User: The target is a Methylococcaceae protein containing a methylated-DNA-[protein]-cysteine S-methyltransferase DNA-binding domain.

Target sequence: MTFSVEWVDTAEGLQDSQIINLPFADMKIDRRGDVIVSADWVLSADPVTKQQTDATMTSDWLACWQQADKTTSLKLLKQGTSYQFKVWQELLKIPFGYTMTYKALALQIGSGARAIGNACKKNPYPLIIPCHRIVAAHGLGGYSGETQGDLVAIKRKLLAAEAMFKYVS

Starting minibinder: MTREERKKILREILEEIKKTGDYEKVFKKYKVPLKNQVFIKEAYKRIEQIGEKLESAVNFLAWLFD

Predicted starting complex, target first:
């Protein structure tokens, strides 16, 4: 598995933004000091992104895909409602290369599939909190509040890439 | 670059890795970006370890990098 998350209550220090390069999409990471305060997929329609690529962070994150034993520790700013946080904590338990349905997770935590979907839409740390690993019974479902388009394409490629690494590692 | 041009280059890369056994030399020759190298290595491992067909790996990588 890839990320070890430490939740912190405050984020202080210099604000910084970095780009992580993946072959199918870039991700913008916003920090205050050593705490990540947001992550966002960079869509092809984002014409004003001029952030520097962080080659070291990119290399570290890619290494987590290659090495089943490797864990990258990240500090994330705790945010959202108590319900949202409960859902995001359950998402973190879904192993690399595996999926669950919205219905299955809802049953597991005594909730409803629509409420799970709404909490996933509000995920401030896509990829790190693996909301892409939640799917509908008859297809991918949505991703980050979309049911079609670029974000769903990223979800499809993420799942395919994770399946590839799971079979070999 | 077109999907077909990407497939041709990926096929050459994977075939040369098979011939030489040297990822670093091949990636340098073809100027493969770091972000793509990790996925090409894994696709080649699938060919070697579980018998994935070369053309399946080429098609998957071309789609993934598109």
């Amino acid at each position: 598995m890839t990320f070890s998350v430490e939740w912190v209550d405050t984020a202080e220090g210099l604000q910084d933004s970095q780009i992580i390069n993946l072959p199918f999409a870039d991700m913008k990471i916003d920090r205050r000091g050593d705490v990540i305060v947001s992550a966002d997929w960079v869509l092809s329609a984002d014409p004003v992104t001029k952030q520097q690529t962080d080659a070291t962070m990119t290399s570290d994150w890619l290494a987590c895909w290659q090495q089943a034993d490797k864990t990258t520790s990240l500090k994330l700013l705790k945010q959202g409602t108590s319900y949202q946080f409960k859902v995001w904590q359950e998402l973190l338990k879904i192993p690399f290369g595996y999926t669950m349905t919205y219905k299955a997770l809802a049953l597991q935590i005594g909730s409803g599939a629509r409420a799970i979907g709404n909490a996933c839409k509000k995920n401030p740390y896509p990829l790190i909190i693996p909301c892409h690993r939640i799917v509908a019974a008859h297809g991918l479902g949505g991703y980050s509040g979309e049911t079609q388009g670029d974000l769903v394409a990223i979800k499809r490629k993420l799942l395919a890439a994770e399946a590839m690494f799971k079979y070999v590692s | 670059m077109t999907r077909e041009e990407r497939k041709k280059i990926l096929r050459e890369i994977l075939e040369e890795i098979k011939k030489t056994g040297d990822y670093e030399k091949v990636f340098k020759k073809y100027k493969v970006p770091l972000k793509n190298q990790v996925f090409i290595k894994e696709a080649y491992k699938r060919i070697e370890q579980i018998g994935e067909k070369l053309e399946s790996a080429v098609n998957f990588l071309a789609w993934l990098f598109d």

Reply: All the structures and binding effects that follow are computed, not measured.

User: How does predicted binding shift, if at all, with V38L in the binder?

Reply: It shifts upward. Position 38, in the binder's third helix, rests against the target's L62, Q66 and F165 with either side chain. Leucine is one carbon larger and may fill this largely hydrophobic patch better. This mutant becomes the template, the best design so far and the basis for the next substitution.

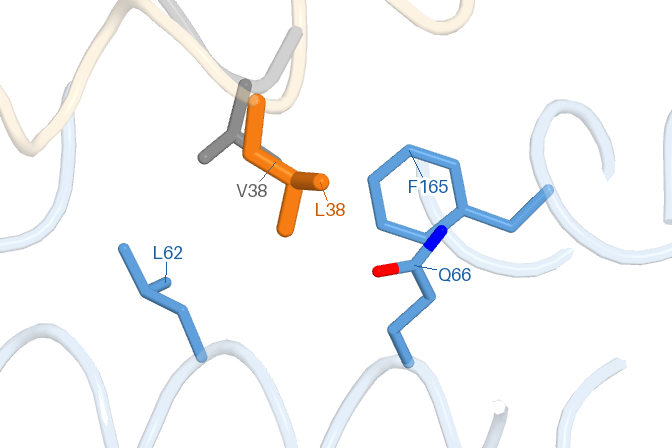
V38L beside the target's L62, Q66 and F165, with the old side chain gray, the new one orange and target residues blue. In every panel, a dashed line is a polar contact in that particular model; a bond that most other predictions lack is treated as absent in the text.

User: Compared with the template, does R46I/F65W improve predicted binding?

Reply: No, it declines sharply. In the template, R46 of the third helix lies against the target's M164 and V168, while F65 of the fourth meets the target's P23. The mutant cannot be placed reliably, so its contacts are unknown and neither substitution can be singled out.

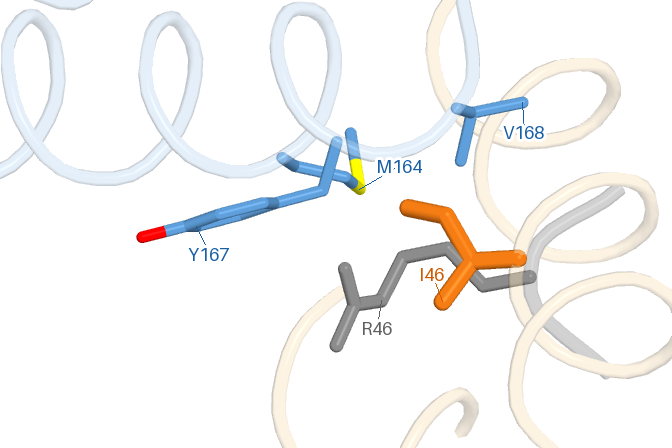
R46I, laid onto the earlier design's pose, with the target's M164, Y167 and V168.

User: Is K35H/R46M likely to make the binder stickier?

Reply: No, likely less sticky. The binder's K35 normally runs along the target's N21, L22 and P23, and R46 reaches M164 and V168. Both long, positively charged side chains are replaced together, and the resulting binding arrangement is too uncertain to show which loss matters.

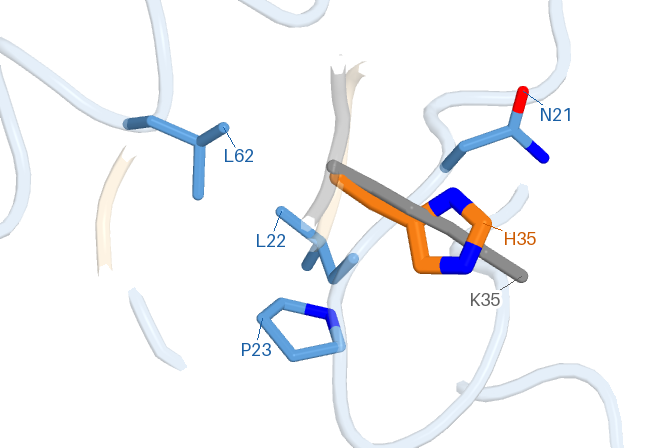
K35H near the target's N21, L22, P23 and L62.

User: Is N36Y/I50L predicted to hold the target more firmly than the template does?

Reply: Yes, more firmly. The binder's N36 only grazes the target's P23, whereas tyrosine settles against it, and aromatic rings often pair well with proline. Position 50, farther along the third helix, has no consistent target contact before or after, while the binder's L34 gains one with the target's S59. The tyrosine is a plausible contributor, but its effect is not isolated. Both substitutions enter the template.

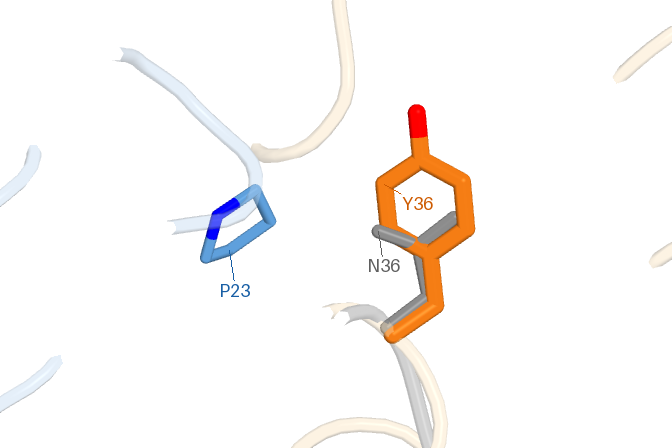
N36Y next to the target's P23.

User: Can I make D66E without expecting to lose binding?

Reply: Yes, predicted binding holds about steady. At the binder's C-terminus, aspartate only brushes the target's K157, while the longer glutamate is modelled with a backbone hydrogen bond to it. A bond at a flexible chain end may be worth little. The template keeps D66.

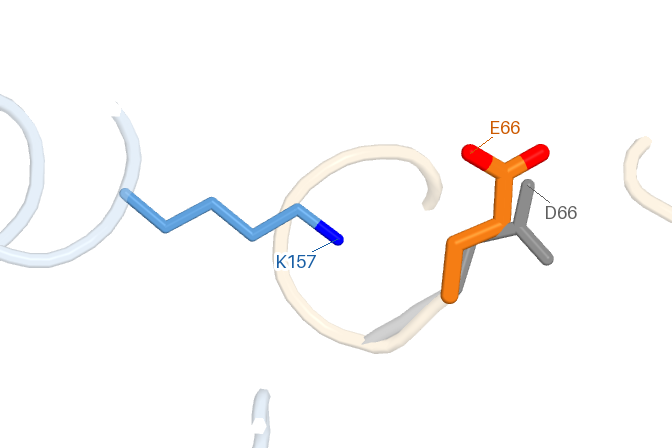
D66E with the target's K157.

User: Which way does predicted binding move with R46W?

Reply: It moves steeply downward. Arginine lies against the target's M164, but the tryptophan mutant adopts a different pose, with position 46 meeting the target's R156, K157 and A160. A bulky, rigid ring may not fit where the flexible arginine does. This single substitution also makes the loss of R46 a suspect in the earlier pairs. R46 stays.

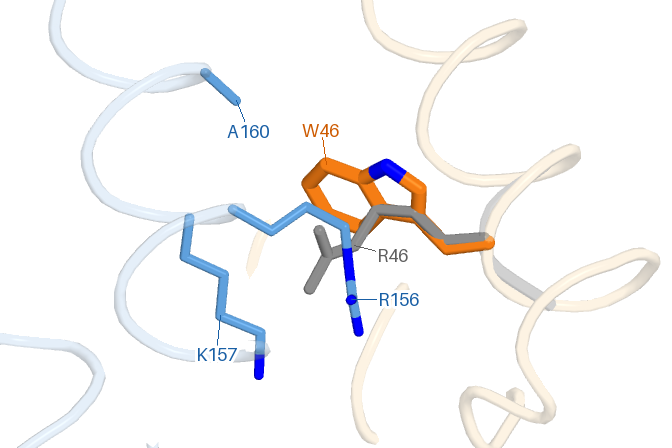
R46W with the target's R156, K157 and A160, the old binder laid onto the new pose.

User: Does L64Y improve on the template's predicted binding?

Reply: No, it falls far below. L64, in the binder's fourth helix, nestles against the target's F24 and K157, and with tyrosine no dependable complex emerges. The site may suit a compact hydrophobic side chain and lack room for a ring tipped with a hydroxyl.

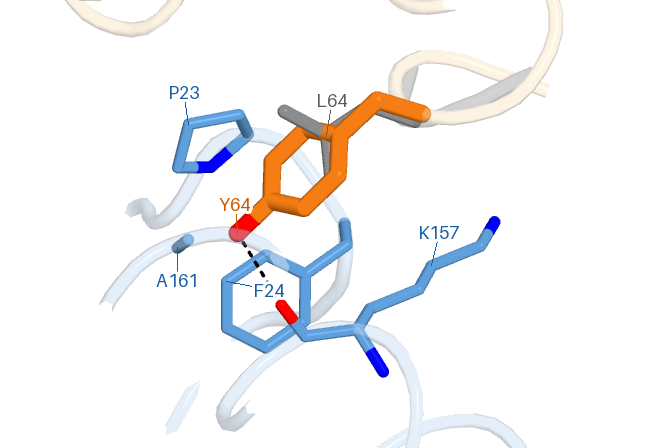
L64Y among the target's P23, F24, K157 and A161.

User: Would going back with L38V be likely to make the binder stickier?

Reply: No, likely about unchanged. Valine keeps the target's Q66 and F165 but gives up L62, which the binder's L34 now touches. That neighbor may compensate, which would make leucine's earlier advantage dependent on its surroundings. The template retains L38.

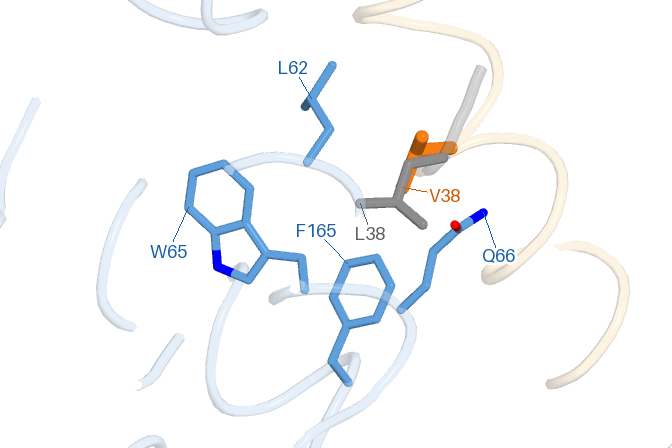
L38V with the target's L62, W65, Q66 and F165.

User: Does F39V/E42Y leave the target more firmly bound in the predictions?

Reply: No, about as firmly. Shrinking the binder's F39 preserves contact with the target's P23 and F165 but loses W65. One helical turn along, tyrosine at 42 keeps F165 and trades M164 for Q66 and V168.

Elsewhere, the binder's K45 gains a hydrogen bond to the backbone of the target's S169, and R46 reaches F165, while the binder's L34 and L38 lose S59 and F165 respectively. Gains and losses may cancel, so this does not show that F39V is harmless alone. Neither substitution is kept.

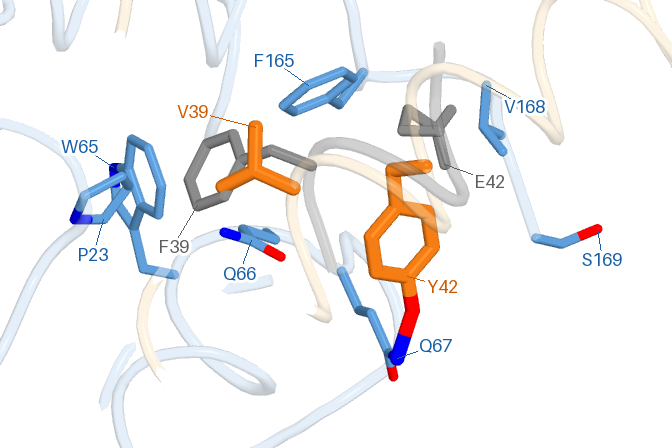
F39V/E42Y with target residues including P23, W65, Q66, F165 and V168.

User: Is Y36W/Q49I expected to preserve binding?

Reply: No, binding likely drops. The binder's Y36 rests on the target's P23, but tryptophan finds no lasting contact, so a larger ring is not automatically a better partner. Position 49, in the same helix, stays largely clear of the target as either residue. Losing the proline contact could explain the decline, though Q49I may contribute.

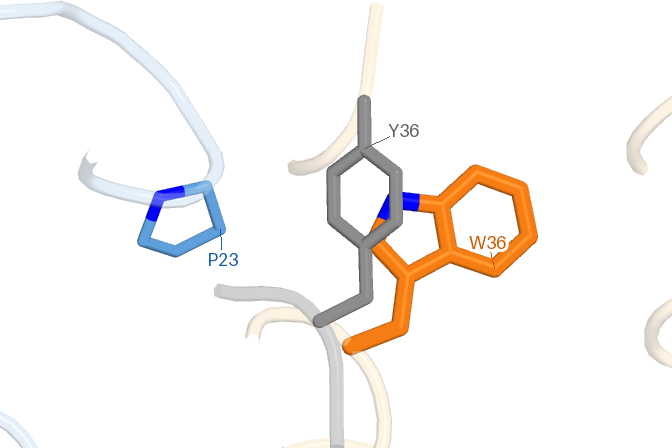
Y36W near the target's P23.

User: What happens to predicted binding with K35S/E42N?

Reply: It hardly shifts. The short serine at binder position 35 keeps the target's P23 but no longer reaches N21 or L22. Asparagine at 42 touches M164 and F165, as glutamate does, and the binder's K45 picks up a hydrogen bond to the backbone of the target's S169. That may offset the lost reach. The template is unchanged.

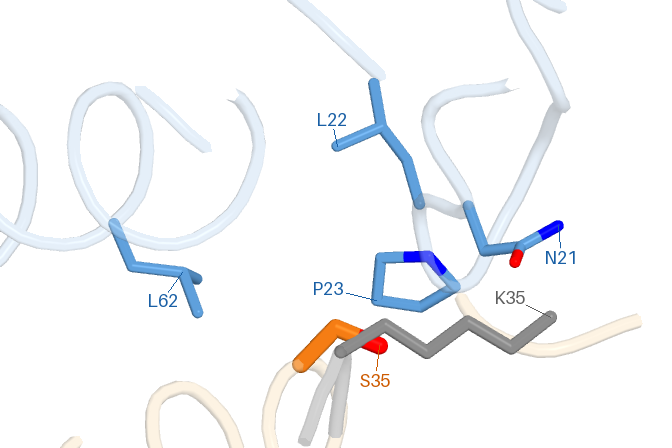
K35S with the target's N21, L22, P23 and L62.

User: Against the template, does Y23A/L34F have better predicted binding?

Reply: Yes, it improves. At binder position 34, in the third helix, leucine touches the target's S59, while phenylalanine covers both S59 and L62, extending the hydrophobic contact. Binder position 23, in the second helix, does not consistently meet the target in either form. The contacts point toward F34, although an indirect effect of the alanine remains possible. Both are carried forward.

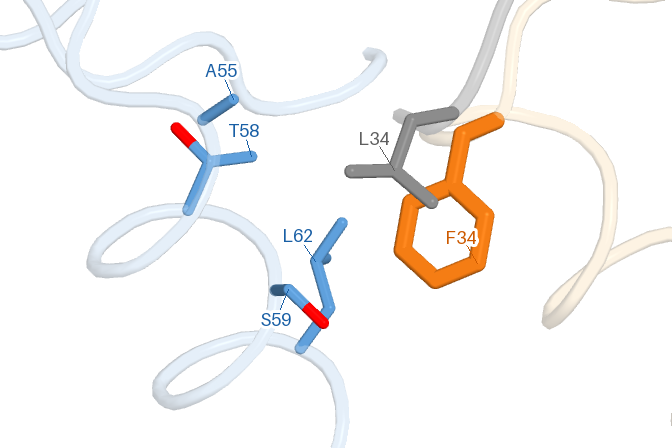
L34F beside the target's A55, T58, S59 and L62.

User: Is F34L/F39L likely to be stickier than the template?

Reply: No, likely much less sticky, and its position on the target becomes uncertain. It removes the binder's ring against the target's S59 and L62, along with the ring against P23, W65 and F165. Earlier templates manage with L34, which casts suspicion on F39L. Yet valine at 39 is tolerated alongside E42Y, so the result cannot simply mean that F39 is indispensable.

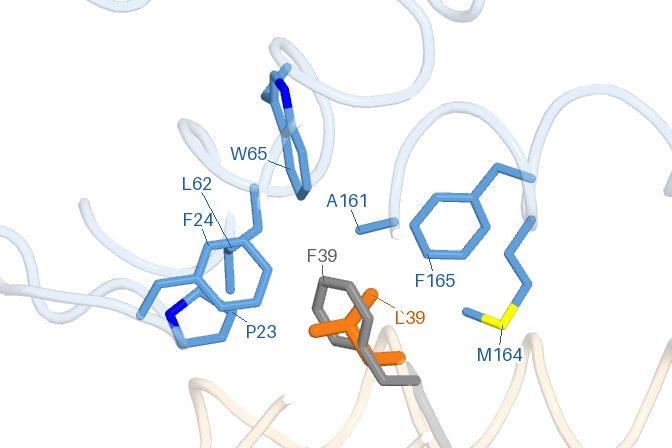
F39L among target residues including P23, F24, W65 and F165.

User: With F34 in the template, is L38V predicted to tighten the grip?

Reply: No, the grip is about as firm. Leucine here touches the target's L62 and Q66, whereas valine touches Q66 and F165. With the binder's F34 already covering L62 in the template, either aliphatic side chain seems adequate. L38 remains.

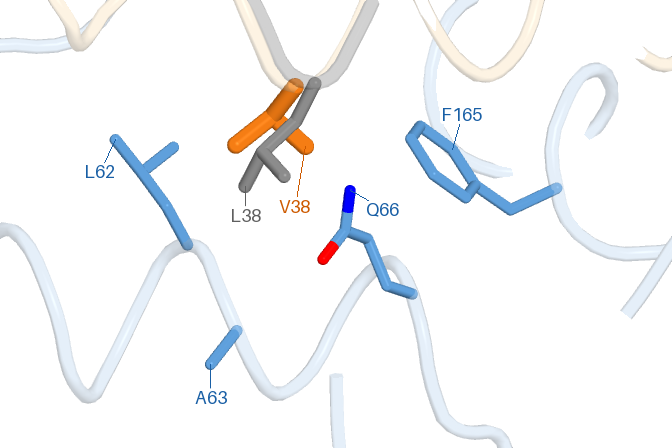
L38V with the target's L62, A63, Q66 and F165.

User: Can I introduce L61V and expect binding to hold?

Reply: No, predicted binding drops heavily. This position in the binder's fourth helix only skims the target's M164 as either residue, so its direct contacts do not explain the drop. The binder's Y36 does lose the target's P23. Valine is shorter and less favorable in helices, and may disturb the fold that positions the interface. The template keeps L61.

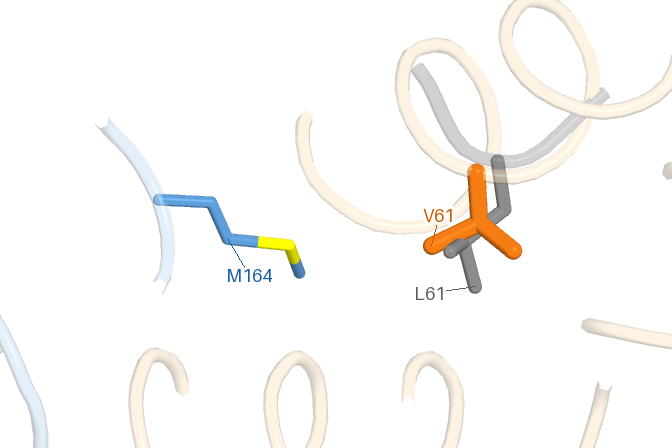
L61V near the target's M164.

User: How does E42Q shift predicted binding?

Reply: It shifts upward. The binder's glutamate lies against the target's M164, F165 and V168. Glutamine loses V168 but keeps the others and forms a hydrogen bond to the backbone of M164. That residue is near the end of a target helix, where exposed carbonyl oxygens would favor a neutral amide donor over a negative carboxylate. Q42 joins the template.

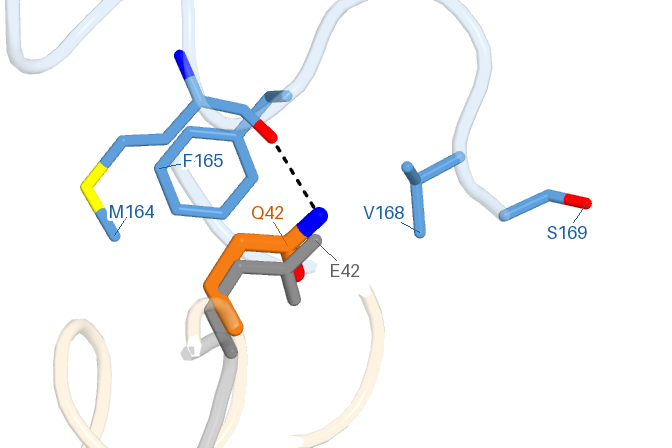
E42Q with the target's M164, F165, V168 and S169.

User: Does Q42M improve predicted binding over the template?

Reply: No, it declines. Methionine keeps the target's F165 but loses M164, hydrogen bond included. The binder's K45 and R46 gain contacts with the target's S169 and V168, while its F34, K35 and L38 slip away from L62, P23 and F165 respectively. Similar length is apparently not enough, which supports a role for glutamine's amide. Q42 stays.

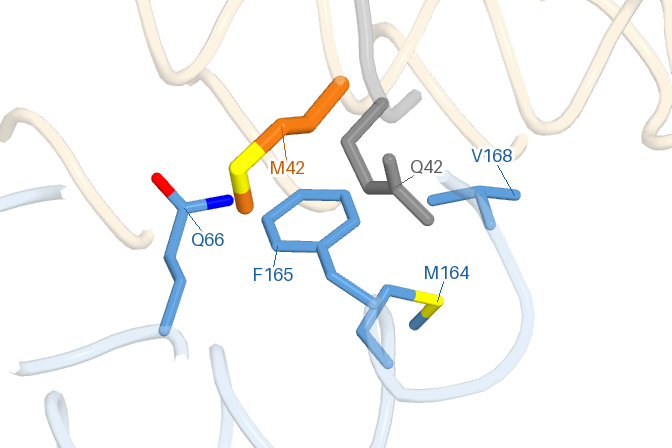
Q42M with the target's Q66, M164, F165 and V168.

User: Which design comes out best overall, and what does this target want from a binder?

Reply: The best carries Y23A/L34F/N36Y/V38L/E42Q/I50L. It is predicted to bind far better than the starting design, with a confidently modelled interface.

Final sequence: MTREERKKILREILEEIKKTGDAEKVFKKYKVPFKYQLFIKQAYKRIEQLGEKLESAVNFLAWLFD

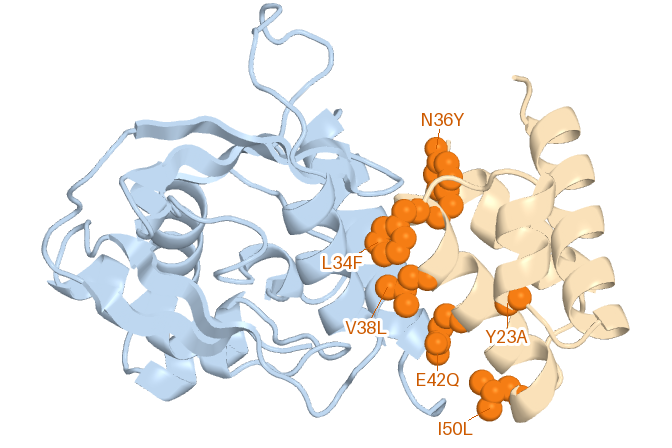
The whole final complex, with the target pale blue, the binder pale orange and side chains that differ from the start as orange spheres.

The predictions favor a largely hydrophobic face on the binder's third helix. F34 covers the target's S59 and L62, an aliphatic residue at 38 meets Q66 and F165, and F39 sits among P23, L62, W65, A161 and F165. The binder's Y36 and K35 flank the target's P23. Support for F34 and Y36 comes only from paired substitutions.

Farther along, the predictions favor glutamine at binder position 42, hydrogen bonding to the target's M164 backbone, and arginine at 46, lying against the same residue. In the final model, the binder's K45 and L50 also touch the target's V168, and Q49 bonds to the backbone of S169.

The binder's fourth helix supplies more hydrophobic contact: F60 on the target's A160 and M164, W63 along R156, K157 and A160, L64 against F24 and K157, and F65 on P23. Of these, only L64 is tested alone. Leucine is also favored at binder position 61, perhaps for structural support.

The predictions argue against bulky rings at binder positions 46 and 64, valine at 61, methionine in place of Q42, and exchanging both F34 and F39 for leucine. Extra contacts alone are a poor guide, since several mutants gain some with no predicted benefit.